The target is the BglII control element from the Bacillus subtilis group, possibly one domain of it: MDIRERFGKTVSSIRRKQNLSQEKLAEISKLDRTYIGGVERGERNLSLLNIERLSNALQMEISEVFRLMEGDTHNED
The starting binder is a nanobody, numbered here sequentially along the chain rather than by an antibody scheme: QVQLQESGGGLVQPGGSLRLSCAASGTIVSKRVMGWYRQAPGKERELVASINSRGFTIYAESVEGRFTISRDNVKNTLYLQMNSLKPEDTAMYYCRDSRDNSWGQGTQVTVSS

This is the structural model for those sequences.
């Protein structure tokens, strides 16, 4: 699985656990809803700044988002 | 071990103000995502406000503009300034470290005329 797809799945999982819509996540992060959708589908190669915006909006440390992406908690979940 | 001790609750009239404190040990408040939650009788706990290590804050819609989350790095303490209090804000208020499933005993806030 491509890293964009893995990252997008991770963002989607975190967002859903917080009961946030893609529209609400876009509002908090100051990104377009269409961009959020593309990120979650693995269609976007994010800038470091946009990764930080998502980390802030999800209230997750950047390092923790990547730990989750790398499968530390997924199936053991 | 993370230990969190909430204080500052009390009885206040509508429109009044309170400042809650959460003294922390076993964690560094400025390096974690920290939050205030509340639970009214018969309801689930809900997020009120959170602040991350970079100082980015999130508020529940019901308190936005009235409540302010902050911290004091020297005292390792998290705060919630609550202004323009309403009866709907009546609840037990809890402090939480994002990685810890532990909750303190909480501090009661009661807003009534």

The site on the target combines helix residues E27, I28, E52, N56 and A57 with loop residues N19, K30, Q59, M60 and E61. It is mostly polar and rich in acid, with small greasy patches at I28, A57 and M60. The starting nanobody met it mainly through CDR2. Its S50 and N52 hydrogen-bonded to the target's Q59, N52 also reached N56, and R54 formed salt bridges with E52 and E61. F56 lay against I28 and N56, I58 against A57 and Q59, and in CDR1 V33 rested on Q59. Every pose and every verdict below is a structure prediction model's opinion of the interface; nothing here was measured at the bench.

The first mutant carried V33I and S50G, in CDR1 and CDR2, together with F56Q in CDR2. Its predicted binding was stronger, and it became the best design so far. I33 reached beyond the target's Q59 to M60 and E61, and its backbone hydrogen-bonded to E61. G50 gave up the hydrogen bonds S50 had made to Q59, while Q56 exchanged the contact of F56 with I28 for hydrogen bonds to E52 and N56. The pose shifted too, bringing the binder's E44 to N19 and L47 to I28, at the cost of some contacts from S53 and R54. An amide probably suits the polar E52 and N56 better than a phenyl ring, but the three mutations were not separated.

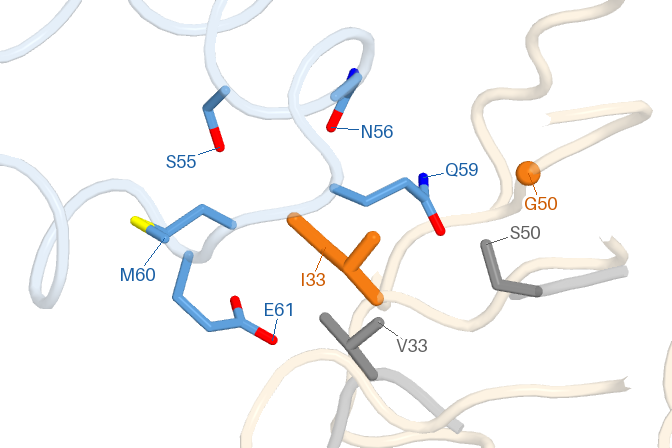
In this close-up of V33I and S50G, the old side chains are gray, the new ones orange, and the target's S55, N56, Q59, M60 and E61 blue. These views use one predicted model apiece and draw its polar contacts as dashes; the text counts only contacts that most of the models share.

The next mutant combined I33N in CDR1 with G50S in CDR2. The predicted effect was strongly negative, and the mutant was dropped. I33 had been covering the target's Q59, M60 and E61, whereas G50 only grazed Q59. With both changed, the model could no longer place the binder reliably. Asparagine is polar and shorter than isoleucine, so it probably fills the space beside M60 poorly, though G50S may share the blame.

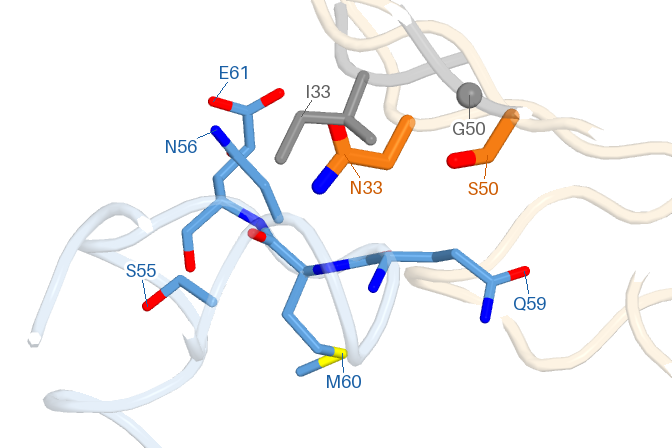
Close-up of I33N and G50S with the target's S55, N56, Q59, M60 and E61.

I33Y, N52H and S98L came next, one mutation in each CDR. This mutant was expected to reduce affinity greatly, so the best design so far stood. Before the change, I33 held its place over Q59, M60 and E61, N52 hydrogen-bonded to the target's N56 and lay against it, and S98 made slight contact with Q59 and E61. No trustworthy arrangement emerged afterwards. All three new side chains are larger than the old ones, so crowding is a plausible cause, but the trial cannot say at which position.

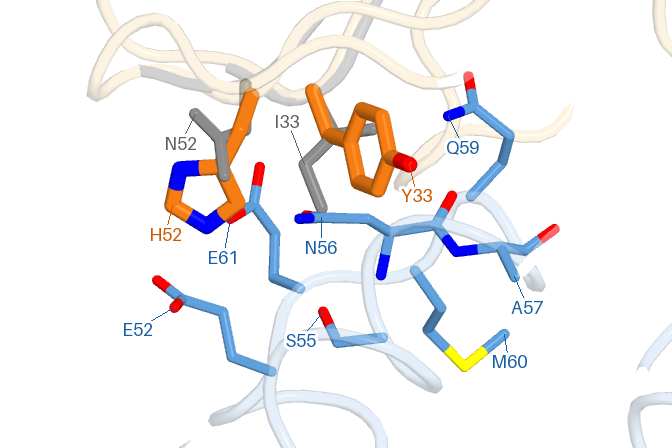
Close-up of I33Y and N52H, with the mutant laid onto the earlier design's pose and the target's E52, S55, N56, A57, Q59, M60 and E61 drawn.

Another mutant paired I33A with G35Q, both in CDR1. Predicted binding was far weaker, and neither mutation was kept. I33 had supplied the greasy contact with Q59, M60 and E61, while the backbone of G35 hydrogen-bonded to the target's Q59. The model lost confidence in the whole pose. Alanine is probably too small to replace isoleucine's contact, and glutamine adds bulk where there had been no side chain; either could have done the harm.

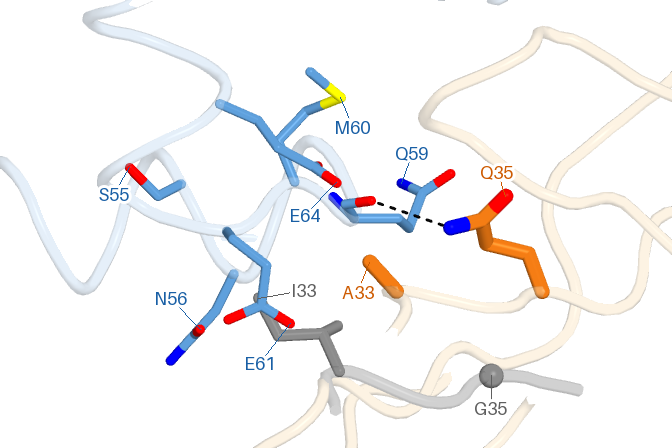
Close-up of I33A and G35Q with the target's S55, N56, Q59, M60, E61 and E64.

In the following mutant, I33R and G35K altered CDR1 and Q56R altered CDR2. A large loss of affinity was expected, and the best design so far did not change. The starting contacts were I33 on Q59, M60 and E61, the backbone of G35 on Q59, and Q56 hydrogen-bonded to E52 and N56. None could be placed with confidence in the mutant. Three added positive charges might look attractive beside an acidic surface, but the gain in charge evidently did not make up for the lost fit in this prediction.

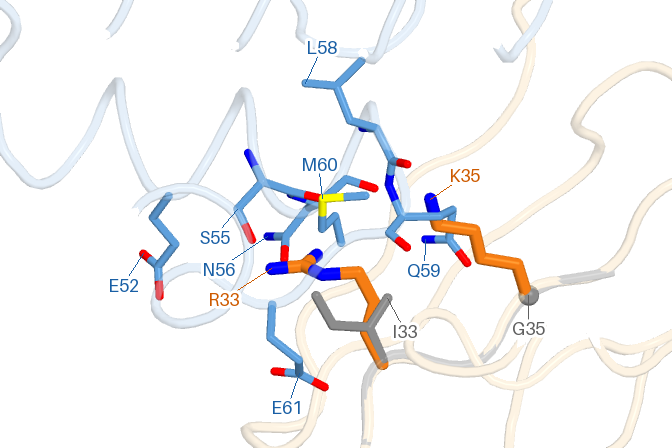
Close-up of I33R and G35K, with the mutant laid onto the earlier design's pose and the target's E52, S55, N56, L58, Q59, M60 and E61 drawn.

I33K in CDR1 was then joined to I58L in CDR2. The predicted effect was again strongly negative, and the mutant went no further. I33 had sat on Q59, M60 and E61, and I58 on the target's I28, N56 and A57. Both contacts dissolved into an uncertain pose. Lysine would put a charge where a greasy side chain had been, which is the likelier problem, since I58L keeps both size and greasiness.

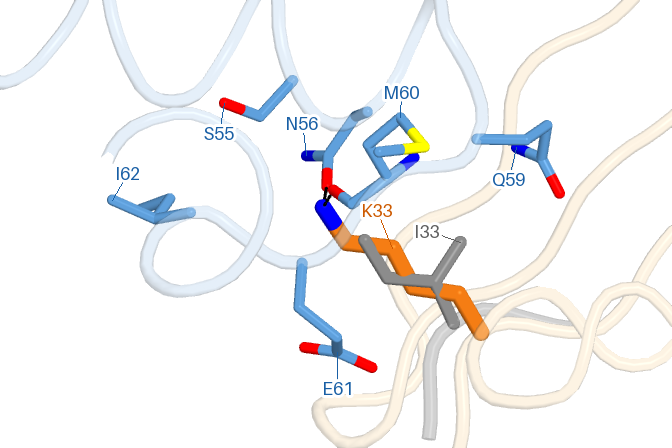
Close-up of I33K with the target's S55, N56, Q59, M60, E61 and I62.

The mutant after that held G35H in CDR1 and I58R in CDR2. Predicted binding was much weaker, so both mutations were set aside. The backbone of G35 had hydrogen-bonded to Q59, and I58 had covered I28, N56 and A57 on the target. The model could not settle on a pose for the pair. Arginine is long and charged, a poor match for I28 and A57, while histidine brings a ring to a spot that had held only glycine.

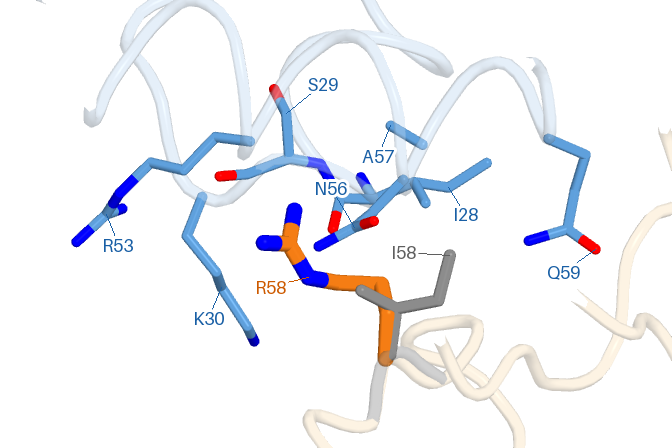
Close-up of I58R, with the mutant laid onto the earlier design's pose and the target's I28, S29, K30, R53, N56, A57 and Q59 drawn.

I33L in CDR1 was tested with S98G in CDR3. This mutant was expected to reduce affinity, though not drastically, and the best design so far remained in place. L33 kept every listed contact of I33, including the backbone hydrogen bond to the target's E61. G98 touched only Q59, where S98 had also brushed E61, and the binder's R96 gained a hydrogen bond to the backbone of Q59. These contacts do not explain the loss.

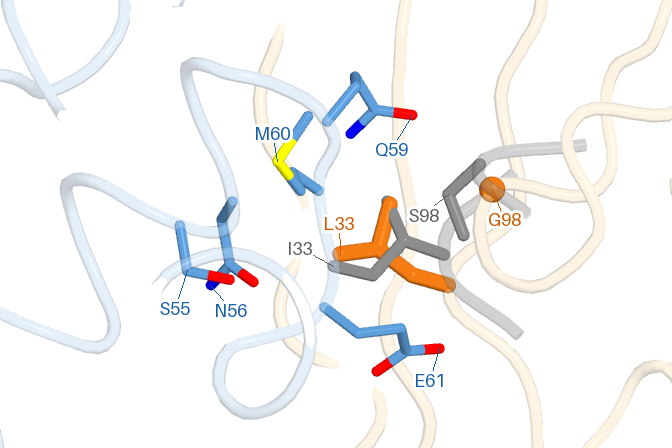
Close-up of I33L and S98G with the target's S55, N56, Q59, M60 and E61.

The next mutant joined R32Y in CDR1 to I58V in CDR2. It was predicted to bind more strongly, and it became the best design so far. R32 had made a salt bridge with the target's E61, which Y32 only grazed. V58 kept I28 and N56 but let go of A57. In the framework, the binder's E61 came to rest against the target's E27, an unpromising neighbor because both are acidic. On paper the contacts look poorer, so they do not account for the improvement.

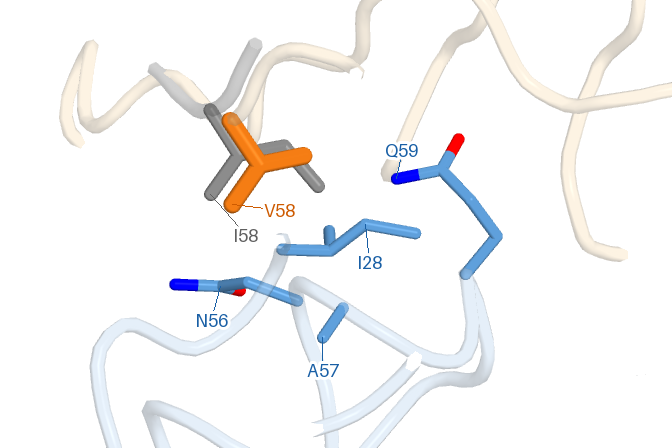
Close-up of I58V with the target's I28, N56, A57 and Q59.

G35S in CDR1 was then coupled with R54D in CDR2. Predicted binding was weaker, and the mutant was not carried forward. S35 gained a hydrogen bond to Q59, which G35 had only grazed, and Y32 moved onto the target's E61. R54, however, had formed a salt bridge with E52, and D54 instead set one negative charge near another. That reversal of charge is the likeliest reason for the loss.

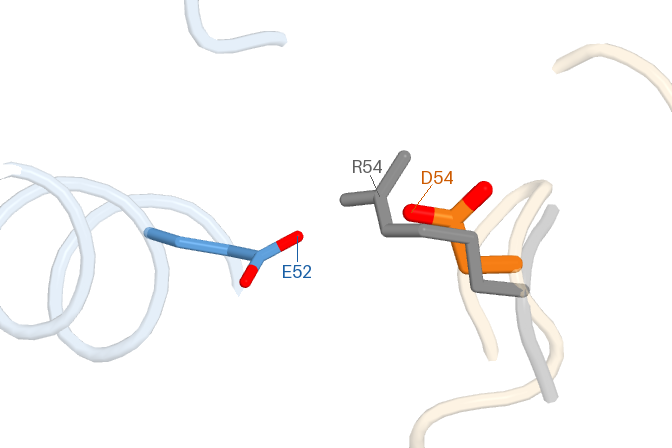
Close-up of R54D with the target's E52.

Three CDR2 positions changed together in the next mutant: G50S, R54Y and Q56F. A severe drop in affinity was expected, leaving the best design so far as it was. G50 had barely met Q59, but R54 held its salt bridge with E52, and Q56 hydrogen-bonded to E52 and N56. With the three replaced, no dependable pose remained. Tyrosine and phenylalanine cannot offer a positive charge to the target's E52, which probably mattered, though the share of each mutation is unknown.

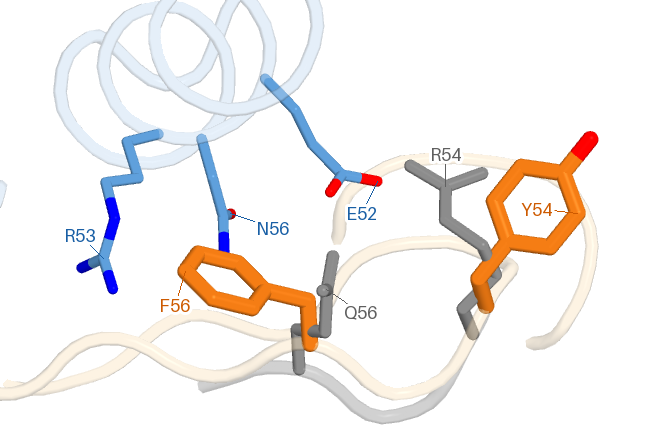
Close-up of Q56F and R54Y with the target's E52, R53 and N56.

Y32R in CDR1 and R99N in CDR3 made up the following mutant. The predicted effect was positive, and this became the best design so far. Y32 had only grazed the target's E61, and R32, back again, found no lasting partner. R99 had also touched E61 lightly, whereas N99 hydrogen-bonded to it. I33 lost its backbone hydrogen bond to E61, and N52 no longer lay against N56. The new bond from N99 is the most visible gain, but the mutations were not tested apart.

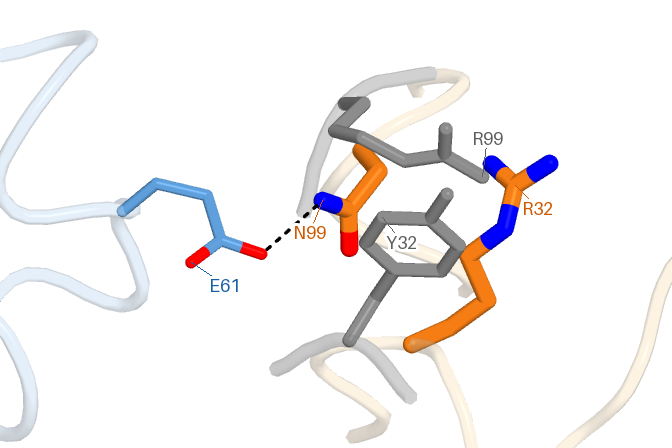
Close-up of R99N and Y32R with the target's E61.

The next mutant held M34H and G35Y in CDR1 and Q56T in CDR2. Predicted binding was far weaker, and all three mutations were left behind. M34 and G35 had made only light contact with Q59, while Q56 hydrogen-bonded to the target's E52 and N56. The prediction no longer gave a pose worth trusting. Threonine is polar but shorter than glutamine, so it may not span to both partners; the large ring at position 35 is an equally fair suspect.

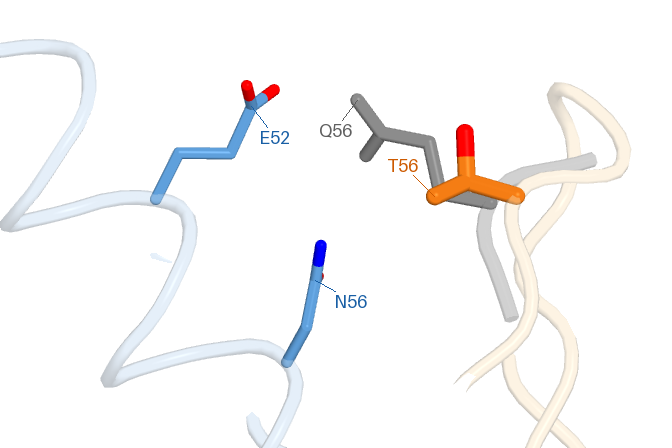
Close-up of Q56T, with the mutant laid onto the earlier design's pose and the target's E52 and N56 drawn.

Q56R in CDR2 was paired with N99E in CDR3. This was expected to reduce affinity sharply, and the best design so far held its place. Q56 had hydrogen-bonded to E52 and N56, but R56 only skimmed N56 and Q59. N99 had hydrogen-bonded to the target's E61, and E99 kept no stable contact. The pose slid, so I33 left M60 and E61 while Y37 and the binder's E46 found new partners in N19, Q18 and K24. Repulsion between E99 and the acidic E61 probably contributed.

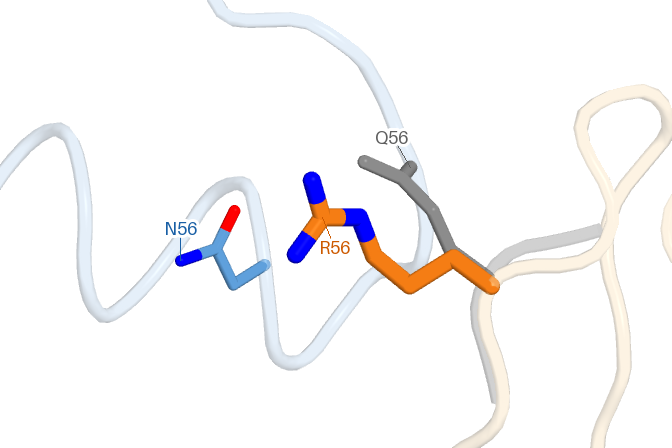
Close-up of Q56R, with the old binder laid onto the new pose and the target's N56 drawn.

I33V in CDR1 was next combined with N52A in CDR2. The predicted effect was strongly negative, and the mutant was discarded. I33 had covered Q59, M60 and E61, and N52 had hydrogen-bonded to N56. In the mutant the binder sat elsewhere: V33 lay on the target's E64, R67 and L68, and A52 touched M60, E64 and L68 only lightly. Alanine cannot hydrogen-bond through its side chain, so the loss of the N56 contact may have helped loosen the original pose.

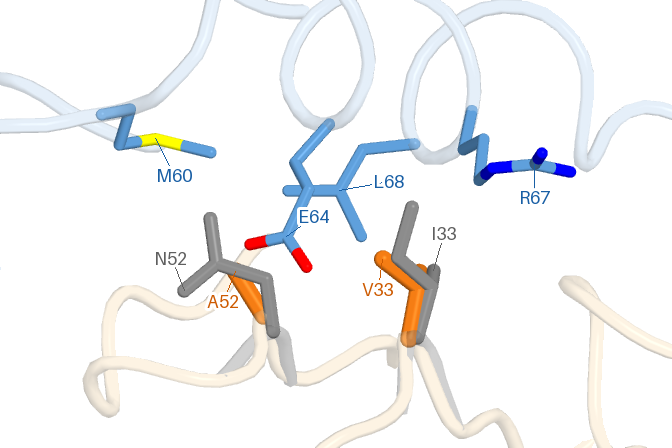
Close-up of I33V and N52A, with the old binder laid onto the new pose and the target's M60, E64, R67 and L68 drawn.

V58I in CDR2 was tried alongside S98G in CDR3. Predicted binding was much weaker, and neither mutation was adopted. V58 had rested on I28 and N56, and I58 covered those and also A57 and Q59 on the target. G98, by contrast, lost the faint touch on Q59 that S98 had made. More contact at position 58 with a far poorer verdict is not something these contacts explain.

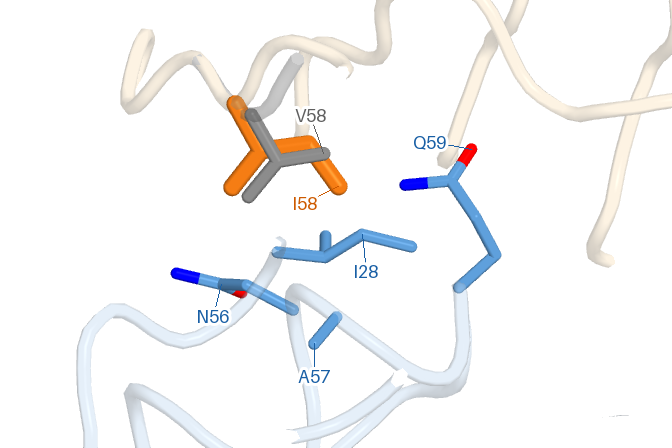
Close-up of V58I with the target's I28, N56, A57 and Q59.

The pair I33L and S98G, in CDR1 and CDR3, was tested again, now on the newer background. It was once more expected to reduce affinity, by a moderate amount, and the best design so far was unchanged. L33 kept Q59 and M60 but lost the target's E61, and G98 no longer touched Q59. Q56 also came to lie against E52. Leucine matches isoleucine in size and greasiness but not in branching, so a subtler difference in shape may matter here.

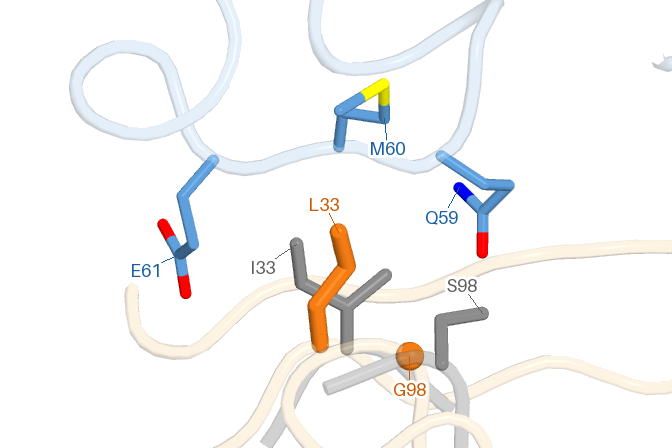
Close-up of I33L and S98G with the target's Q59, M60 and E61.

Another mutant brought together Q56F in CDR2 and N99K in CDR3. A large fall in predicted binding followed, and the mutant was rejected. F56 still lay against N56 but lost the hydrogen bonds that Q56 had made to E52 and N56. K99 found no steady partner, although N99 had hydrogen-bonded to the target's E61. Phenylalanine's side chain cannot form such bonds, which probably explains part of the fall.

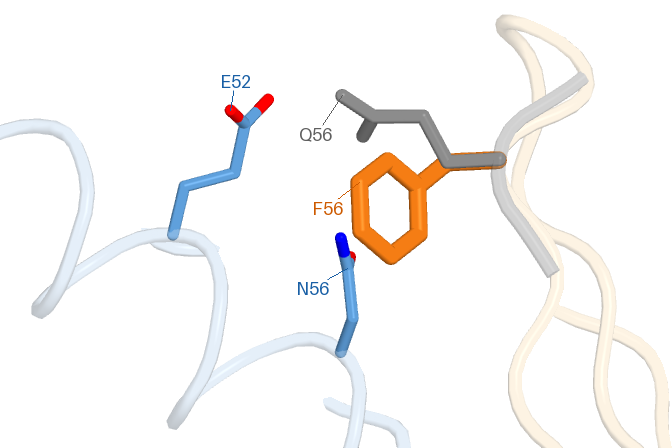
Close-up of Q56F with the target's E52 and N56.

The overall best was therefore the mutant that introduced Y32R and R99N. Relative to the start it carries V33I, S50G, F56Q, I58V and R99N, with R32 back to its original identity, and its predicted binding is far stronger: QVQLQESGGGLVQPGGSLRLSCAASGTIVSKRIMGWYRQAPGKERELVAGINSRGQTVYAESVEGRFTISRDNVKNTLYLQMNSLKPEDTAMYYCRDSNDNSWGQGTQVTVSS

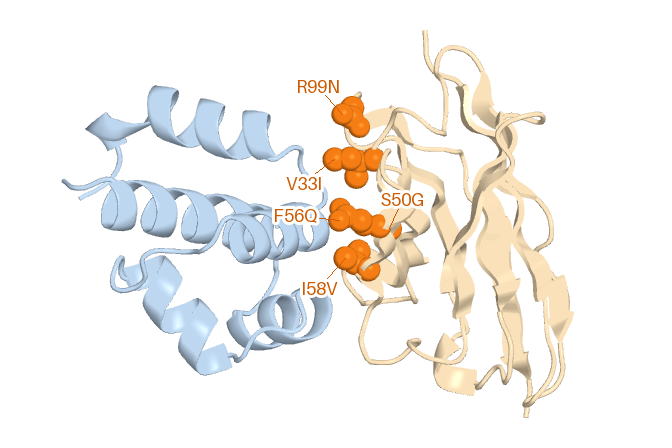
The whole final complex, with the target pale blue, the binder pale orange, and the side chains that differ from the start shown as orange spheres.

Taken together, the predictions favor a binder that puts a greasy, branched side chain at position 33, over the target's Q59, M60 and E61. Isoleucine served best; leucine was weaker in both tests, and small, polar, charged or aromatic replacements all came in mutants that fared far worse. At position 56 they favor glutamine, which hydrogen-bonds to E52 and N56; arginine, threonine and phenylalanine never matched it. R54 should stay positive to pair with E52, and N52 should stay able to hydrogen-bond to N56.

At position 99, an uncharged asparagine facing the target's E61 looks better than arginine, lysine or glutamate. Position 58 wants a compact greasy side chain against I28 and N56, and valine currently has the edge, though its rivals were always tested with a second mutation. In the framework, E44 meets N19, L47 covers I28 and Q59, and the binder's E64 pairs with K30, so these are worth keeping.

Some lessons are less certain. Every replacement of G35 came in a losing mutant, so glycine is the safe choice, and S98 is best left alone for the same reason. Glycine at position 50 appears in every improved design, but serine there was never tested by itself. Position 32 is unsettled, since tyrosine and arginine each arrived with an improvement. Above all, the predictions advise against placing acids beside E52 or E61, and against assuming that any positive charge will help on this acidic surface: unless it finds a partner, as R54 does, it may cost more than it brings.